The target is a beta-lactamase-inhibitor-like, PepSY-like protein from Prevotellaceae.

Target sequence: MKNLTLFFLAFVAFVACSKEQKTPFNYRGLAFTMPVAQFVDSMTARGFAIDSAASDSGRTVVFATSQEPIRVLAAFTGDKLQVIQESYLASSNDSTRMLWQQIRDGLEKELGAWPDCPILKDDHKIANFDTSDGFISVILENTYTPTLTVRYEPKKEKK

Starting minibinder sequence: SKKEYKLLKKYYKELKNYDDVDKELLNYYYEKAKEKYEEMKGDLGSDEARKFRKLLKKFIKLAKKILQQ

Folding the sequences together gives this model.
Amino acid sequence: MKNLTLFFLAFVAFVACSKEQKTPFNYRGLAFTMPVAQFVDSMTARGFAIDSAASDSGRTVVFATSQEPIRVLAAFTGDKLQVIQESYLASSNDSTRMLWQQIRDGLEKELGAWPDCPILKDDHKIANFDTSDGFISVILENTYTPTLTVRYEPKKEKK
Amino acid sequence: SKKEYKLLKKYYKELKNYDDVDKELLNYYYEKAKEKYEEMKGDLGSDEARKFRKLLKKFIKLAKKILQQ
């Protein structure tokens, strides 16, 4: 029954909830309250270059760097950052699965909290970190061409 | 209690043999539960320890349900 997976998620969330987050929700230290132009400048200063062919004017900017095997998509509305997604360049199912585990473990250490991960086998795996200010989801799709995405989404709130 | 932790270990071993369970994730959560138990075992009478034991009981009940499908 699919409902058993939801119950496990509630169990894990309770066990993991003992630590409080101090740092505002951010991507690589960059706040989601930052104007888009400032975010772009900050990413460029970090060695990322805009992929104009992959970007959609007025909606998304896509970044790439020779220093990491990722593409970063920043989605925005007007001047407001809405979502940031890192997409990892996959080489095989095994290497992508290992990377999923490494990113999950790294975020756990950084955030001081355990993610929600369904334990029943599925076509994809998710590690979902539900913080006070936002969600970080590590998503592996176990298809013929495996994909690995890390999604940063701030919670809708005030300021 | 030690009794509830022993049940967690029992069902971990049984769930490891269940084909529909992601073994890496099962082991991941088992190791986390073990770490938390070791952190709390010196203060098993605390409110946090009682809450943890209640959660373990819920886990065991759910594990029985999965294994009996």

Nothing here has been measured: every structure and every outcome is a computed prediction.

## Mutant 1: K32V

K32V swaps a lysine on the binder's second helix for valine. The starting design has no reliable placement on the target, so we cannot say what K32 touches. When the mutation is modeled, the complex is destabilized. The mutant cannot be placed reliably either, leaving no contacts to explain the result.

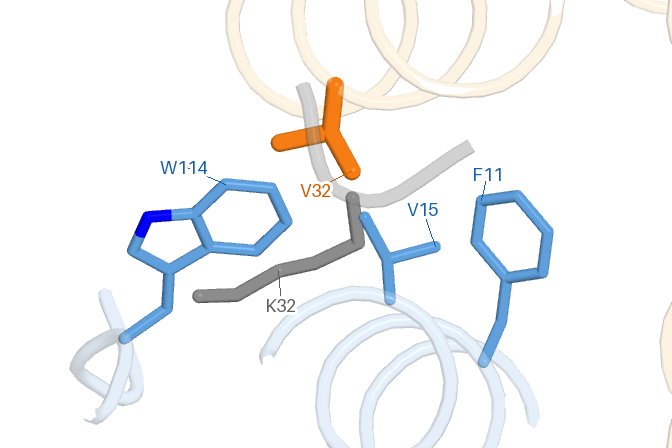
K32V near target F11, V15 and W114, with the old binder laid onto the new pose, the old side chain gray, the new one orange and target residues blue. Dashes in these pictures mark polar contacts in a single prediction; the text goes by what most predictions agree on, which may be fewer bonds.

## Mutant 2: K32M+Q69L

The same lysine becomes methionine, and the binder's terminal glutamine becomes leucine. Neither has known partners. Relative to the starting design, K32M+Q69L is predicted to disfavor complex formation. The binding mode remains uncertain, and the two effects cannot be separated.

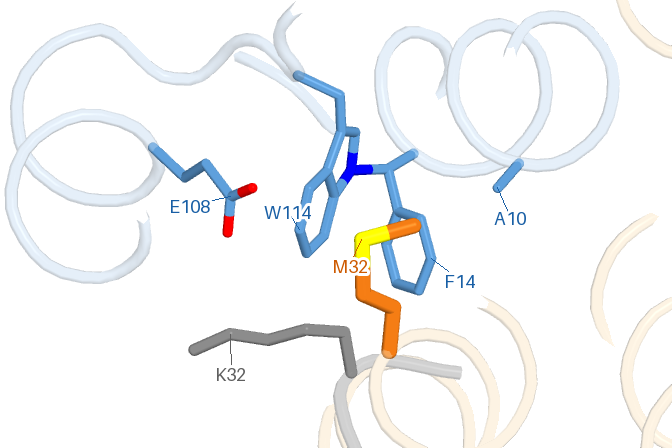
K32M with target A10, F14, E108 and W114.

## Mutant 3: E48D

E48D shortens an acidic side chain on the binder's third helix while keeping its charge. If this mutation is made, the starting design is expected to remain the better binder. No dependable interface appears, and aspartate's poorer fit in helices may contribute.

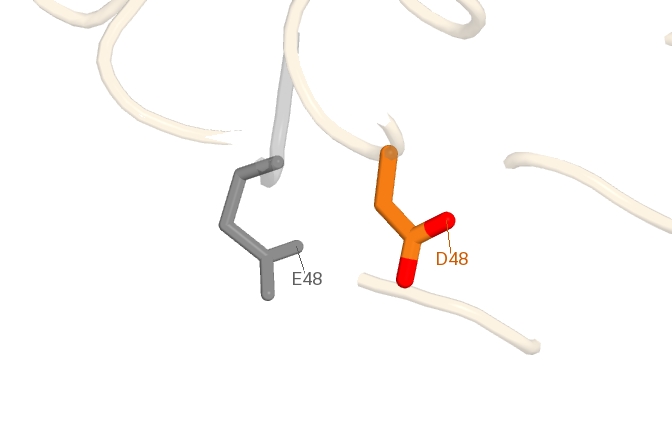
E48D, with no target residue close enough to draw.

## Mutant 4: E24R

E24R turns a negative charge positive near the beginning of the binder's second helix. Predicted target engagement is reduced relative to the start. With neither version docked convincingly, the loss cannot be traced to a particular charge pair.

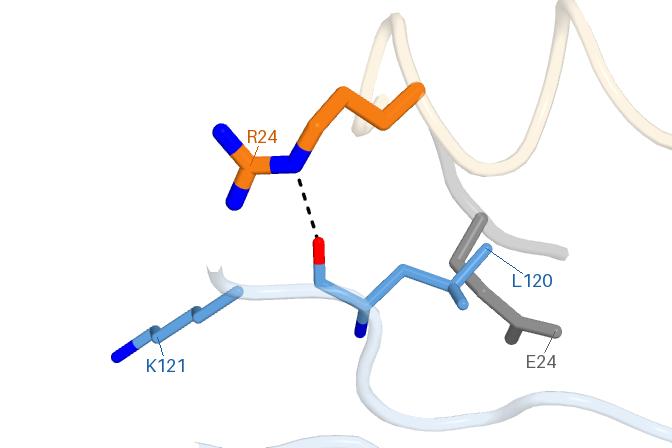
E24R near target L120 and K121, with the old binder overlaid on the new pose.

## Mutant 5: L62V

L62V puts a smaller hydrophobic side chain into the binder's third helix. With it, the modeled complex seems more loosely bound. The binder's position is still unresolved, so contacts offer no explanation.

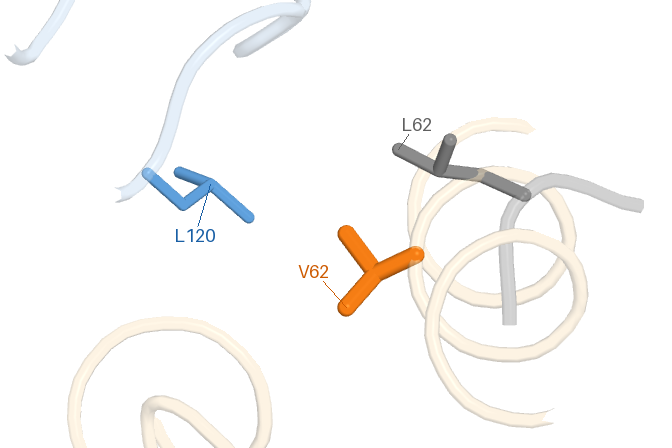
L62V near target L120, with the old binder overlaid on the new pose.

## Mutant 6: L55Y

L55Y replaces another third-helix leucine with a bulkier aromatic residue. When it is modeled, the complex is less stable than with the starting design. The ring might disturb the binder's own packing, but there is no trustworthy interface to inspect.

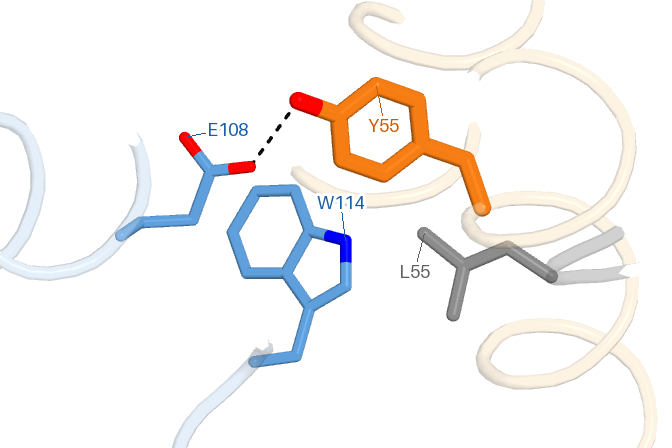
L55Y near target E108 and W114, with the old binder superimposed.

## Mutant 7: K32I+K58F

Lysines on the binder's second and third helices give way to isoleucine and phenylalanine. Relative to the start, K32I+K58F seems to disfavor complex formation in the prediction. The added hydrophobic surface does not produce a well-defined binding mode.

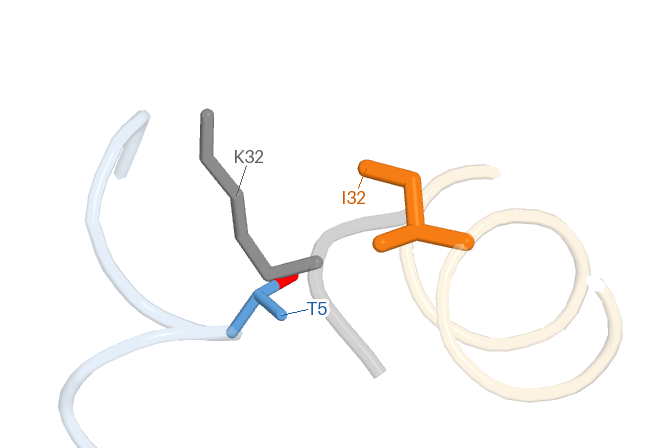
K32I near target T5, with the old binder superimposed.

## Mutant 8: E24L+K51W

This pair replaces a glutamate on the binder's second helix with leucine and a lysine on the third with tryptophan. If both go in, the starting design is still expected to bind better. The docking stays ambiguous, and neither mutation can be blamed alone.

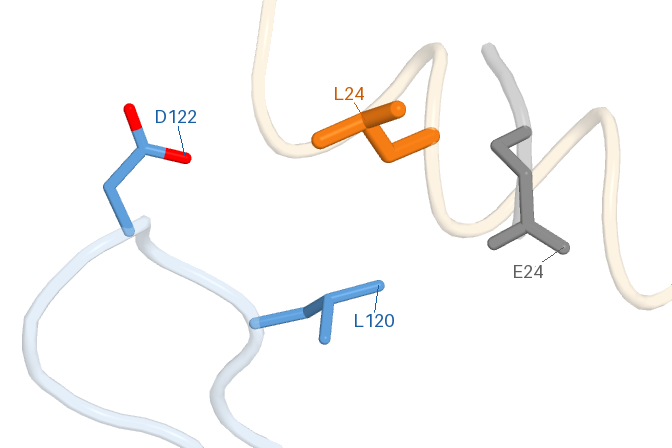
E24L near target L120 and D122, with the old binder superimposed.

## Mutant 9: K32E

K32E reverses the charge at binder position 32. Computed engagement with the target falls, again without a credible pose. Both hydrophobic and acidic replacements have now fared worse, which hints that the lysine is useful.

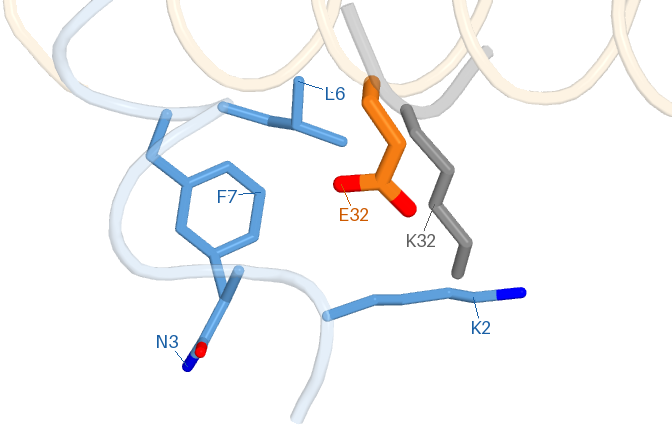
K32E near target K2, N3, L6 and F7, with the old binder superimposed.

## Mutant 10: Y29E

Y29E exchanges an aromatic residue on the binder's second helix for an acidic one. With this mutation, the predicted complex seems looser. Its geometry is too uncertain to say why, and the start remains the best design so far.

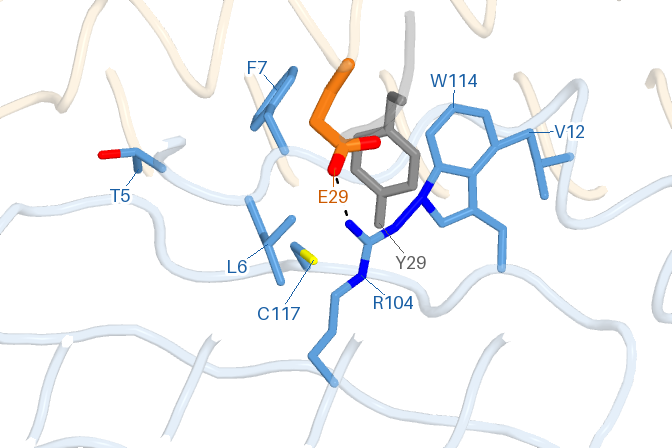
Y29E with target residues including R104, W114 and C117.

## Mutant 11: Y28K

Y28K replaces the neighboring binder tyrosine, whose partners are also unknown, with lysine. When it is modeled, the complex is stabilized, and this mutant becomes the best design so far.

The binder now has a definite position. Its K28 forms salt bridges with D105 and E108 on a target helix and lies against target R104. Attraction to the acidic residues probably outweighs repulsion from the arginine, though that does not mean the site requires a positive charge.

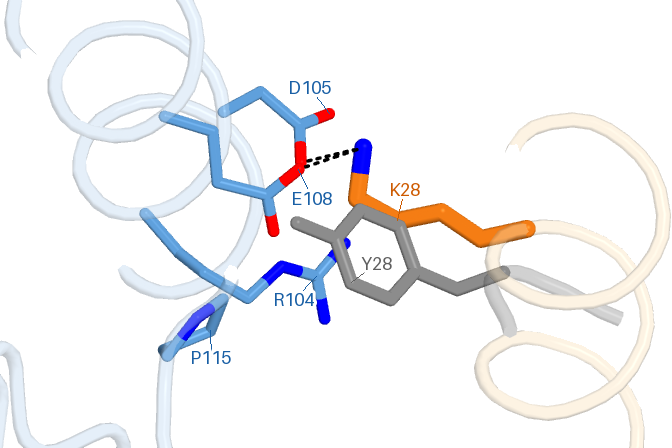
Y28K with target R104, D105, E108 and P115.

## Mutant 12: E14M

With Y28K in place, E14M changes a glutamate on the binder's first helix that rests against target P118 and I119 and hydrogen bonds to the I119 backbone. Relative to the best design so far, it is predicted to disfavor complex formation.

The binder's placement becomes uncertain again. Methionine cannot reproduce that hydrogen bond, and its long, flexible side chain may offer too little in return in this background. E14 stays.

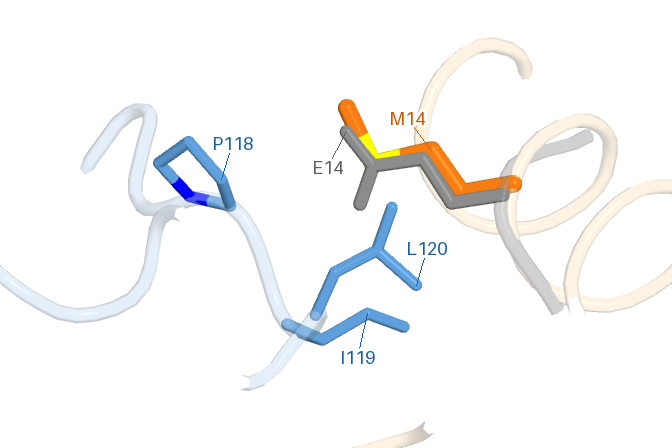
E14M with target P118, I119 and L120.

## Mutant 13: L26V

L26V trims a leucine on the binder's second helix that only grazes target I119. If it goes in, the best design so far is predicted to be outperformed by a wide margin, so L26V is carried forward with Y28K.

V26 also just brushes I119, so its own contacts do not explain the gain. Elsewhere, binder E4 and K36 now meet target W114, and binder L25 reaches target W100. Binder K10 stops leaning on target D116, and binder Y11 loses a hydrogen bond to the target's C117 backbone. The smaller side chain may let the helices settle differently against the target.

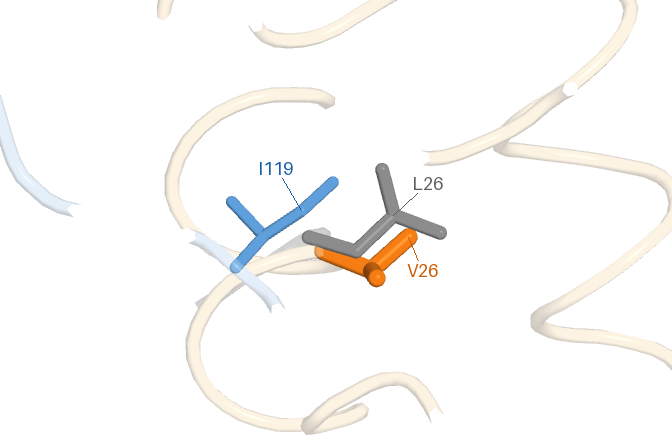
L26V with target I119.

## Mutant 14: E4W

E4W puts tryptophan on the binder's first helix, where glutamate lies against target W114. Predicted target engagement is sharply reduced, and the mutation is dropped.

W4 touches target A113 and W114, binder Y11 gains packing and a backbone hydrogen bond at target C117, and binder V21 meets target I119. However, binder L25, Y29 and K32 lose their packing against target W100, P115 and E108, respectively. The large ring plausibly shifts the binder at the second helix's expense.

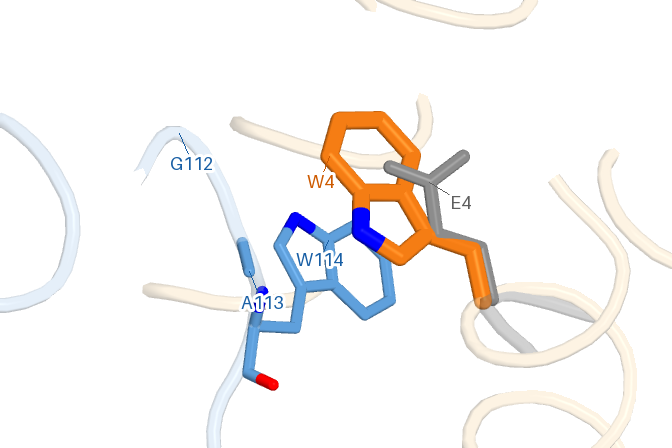
E4W with target G112, A113 and W114.

## Mutant 15: E14T+K28Y

E14T shortens the binder glutamate that contacts target P118 and I119. K28Y restores tyrosine where lysine pairs with target D105 and E108. With both, the modeled complex seems more tightly bound, and the pair is kept alongside L26V.

T14 gives up the backbone hydrogen bond and nestles against target I119 and L120. Y28 lies against target R104 and P115 and hydrogen bonds to E108. Binder Y11 shifts from target W114 and P115 toward D116 and C117, while binder Y29 loses its packing against P115.

Compact threonine may suit the hydrophobic loop, and tyrosine avoids placing a positive charge beside R104. Because they arrive together, neither gets individual credit.

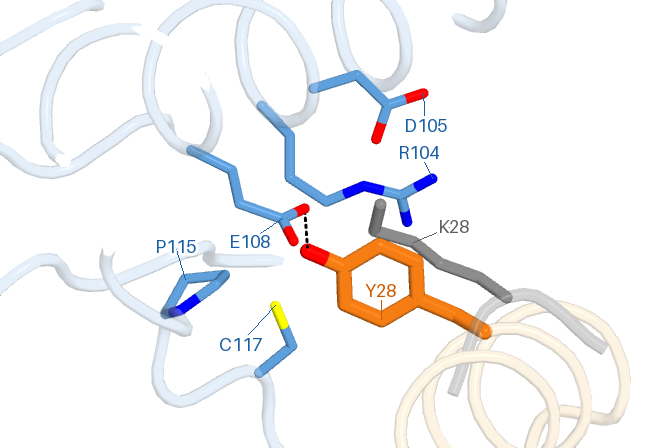
K28Y with target R104, D105, E108, P115 and C117.

## Mutant 16: D20E+K36L

D20E lengthens a binder loop residue whose backbone hydrogen bonds to that of target K121. K36L replaces a second-helix lysine touching target W114. When the pair is modeled, the complex's stability is essentially unaffected, and neither is kept.

E20 retains the backbone bond and L36 still touches W114, although binder K32 loses its packing against target E108. The tolerance likely arises because neither retained contact needs the original side chain's charged tip.

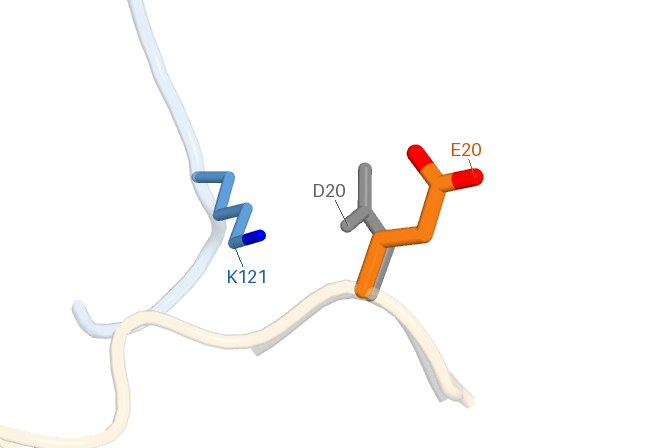
D20E with target K121.

## Mutant 17: T14I

T14I replaces the binder threonine beside target I119 and L120 with isoleucine. Relative to the best design so far, it seems to leave predicted complex formation about unchanged, so T14 stays.

I14 keeps the same partners, while binder E24 and L25 lose their packing against target Q101 and K125, respectively. Threonine and isoleucine both branch close to the backbone, which suggests that shape matters more here than the hydroxyl.

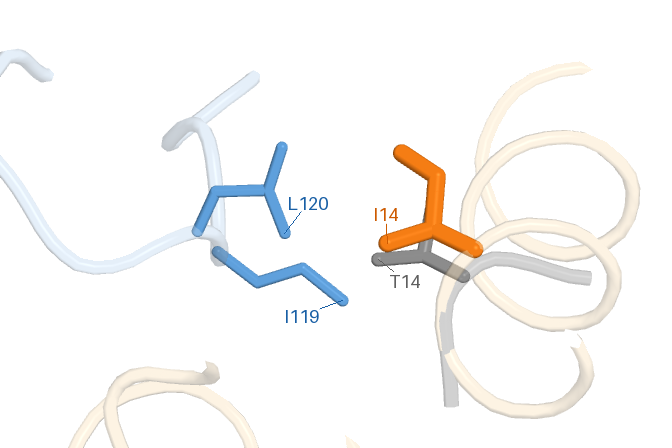
T14I with target I119 and L120.

## Mutant 18: K3S

K3S replaces a lysine on the binder's first helix that hydrogen bonds to the backbone of target D130. If it goes in, the mutant is expected to roughly match the best design so far as a binder. K3 is retained.

Serine makes no lasting target contact. Binder E24 also loses its contact with target Q101 and its salt bridge to R104, and binder L25 parts from target K125. These interactions appear to contribute little in this setting.

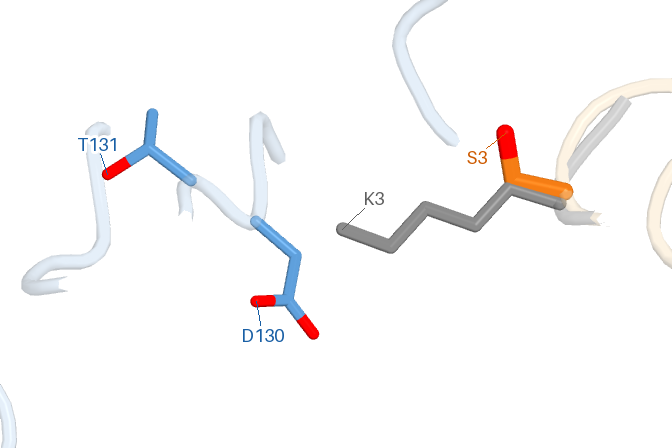
K3S with target D130 and T131.

## The best design

Mutant 15 is the best overall. It has a confidently modeled interface and is predicted to bind far better than the start. Since position 28 has returned to tyrosine, it differs from the start only by E14T+L26V.

Final sequence: SKKEYKLLKKYYKTLKNYDDVDKELVNYYYEKAKEKYEEMKGDLGSDEARKFRKLLKKFIKLAKKILQQ

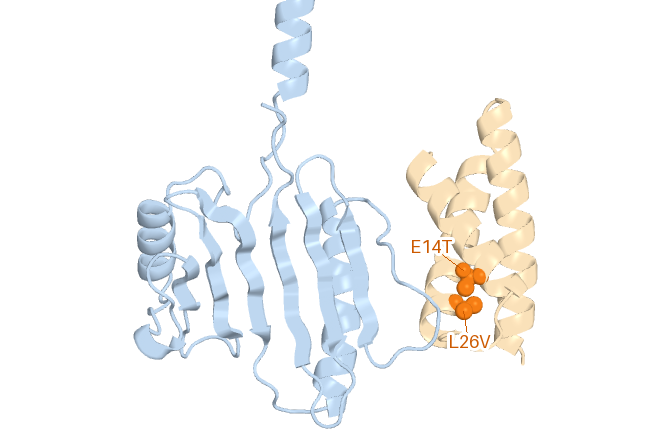
The whole final complex, with the target pale blue, the binder pale orange and the side chains changed by E14T+L26V as orange spheres.

## What this target wants

The predictions favor a binder that covers the target loop from W114 to K121. Binder E4, L7, L8, K32 and K36 gather around target W114, using leucines and the hydrocarbon stems of charged side chains. Binder Y11, T14, L15, Y18, L25 and Y29 supply aromatic and aliphatic surface for target C117 through L120. Tyrosine seems well suited to positions 11 and 29, where it both packs and hydrogen bonds to the loop's backbone. Binder D20 and D22 add backbone pairing with target K121 and I119.

Beside the loop, the favored design matches charges. Binder K32 pairs with target E108, binder D22 and E24 with target K125, and E24 also with target R104. Binder position 28 can engage the target helix through either lysine's salt bridges or tyrosine's ring and hydroxyl.

The predictions also favor valine over leucine at binder position 26 and accept threonine or isoleucine at 14, with some freedom at 3, 20 and 36. They argue strongly against tryptophan at 4 and, in the background tried, against methionine at 14. More tentatively, since those mutants lack reliable poses, they favor avoiding the loss of the Y29 ring and any removal or reversal of the charges on E24 and K32.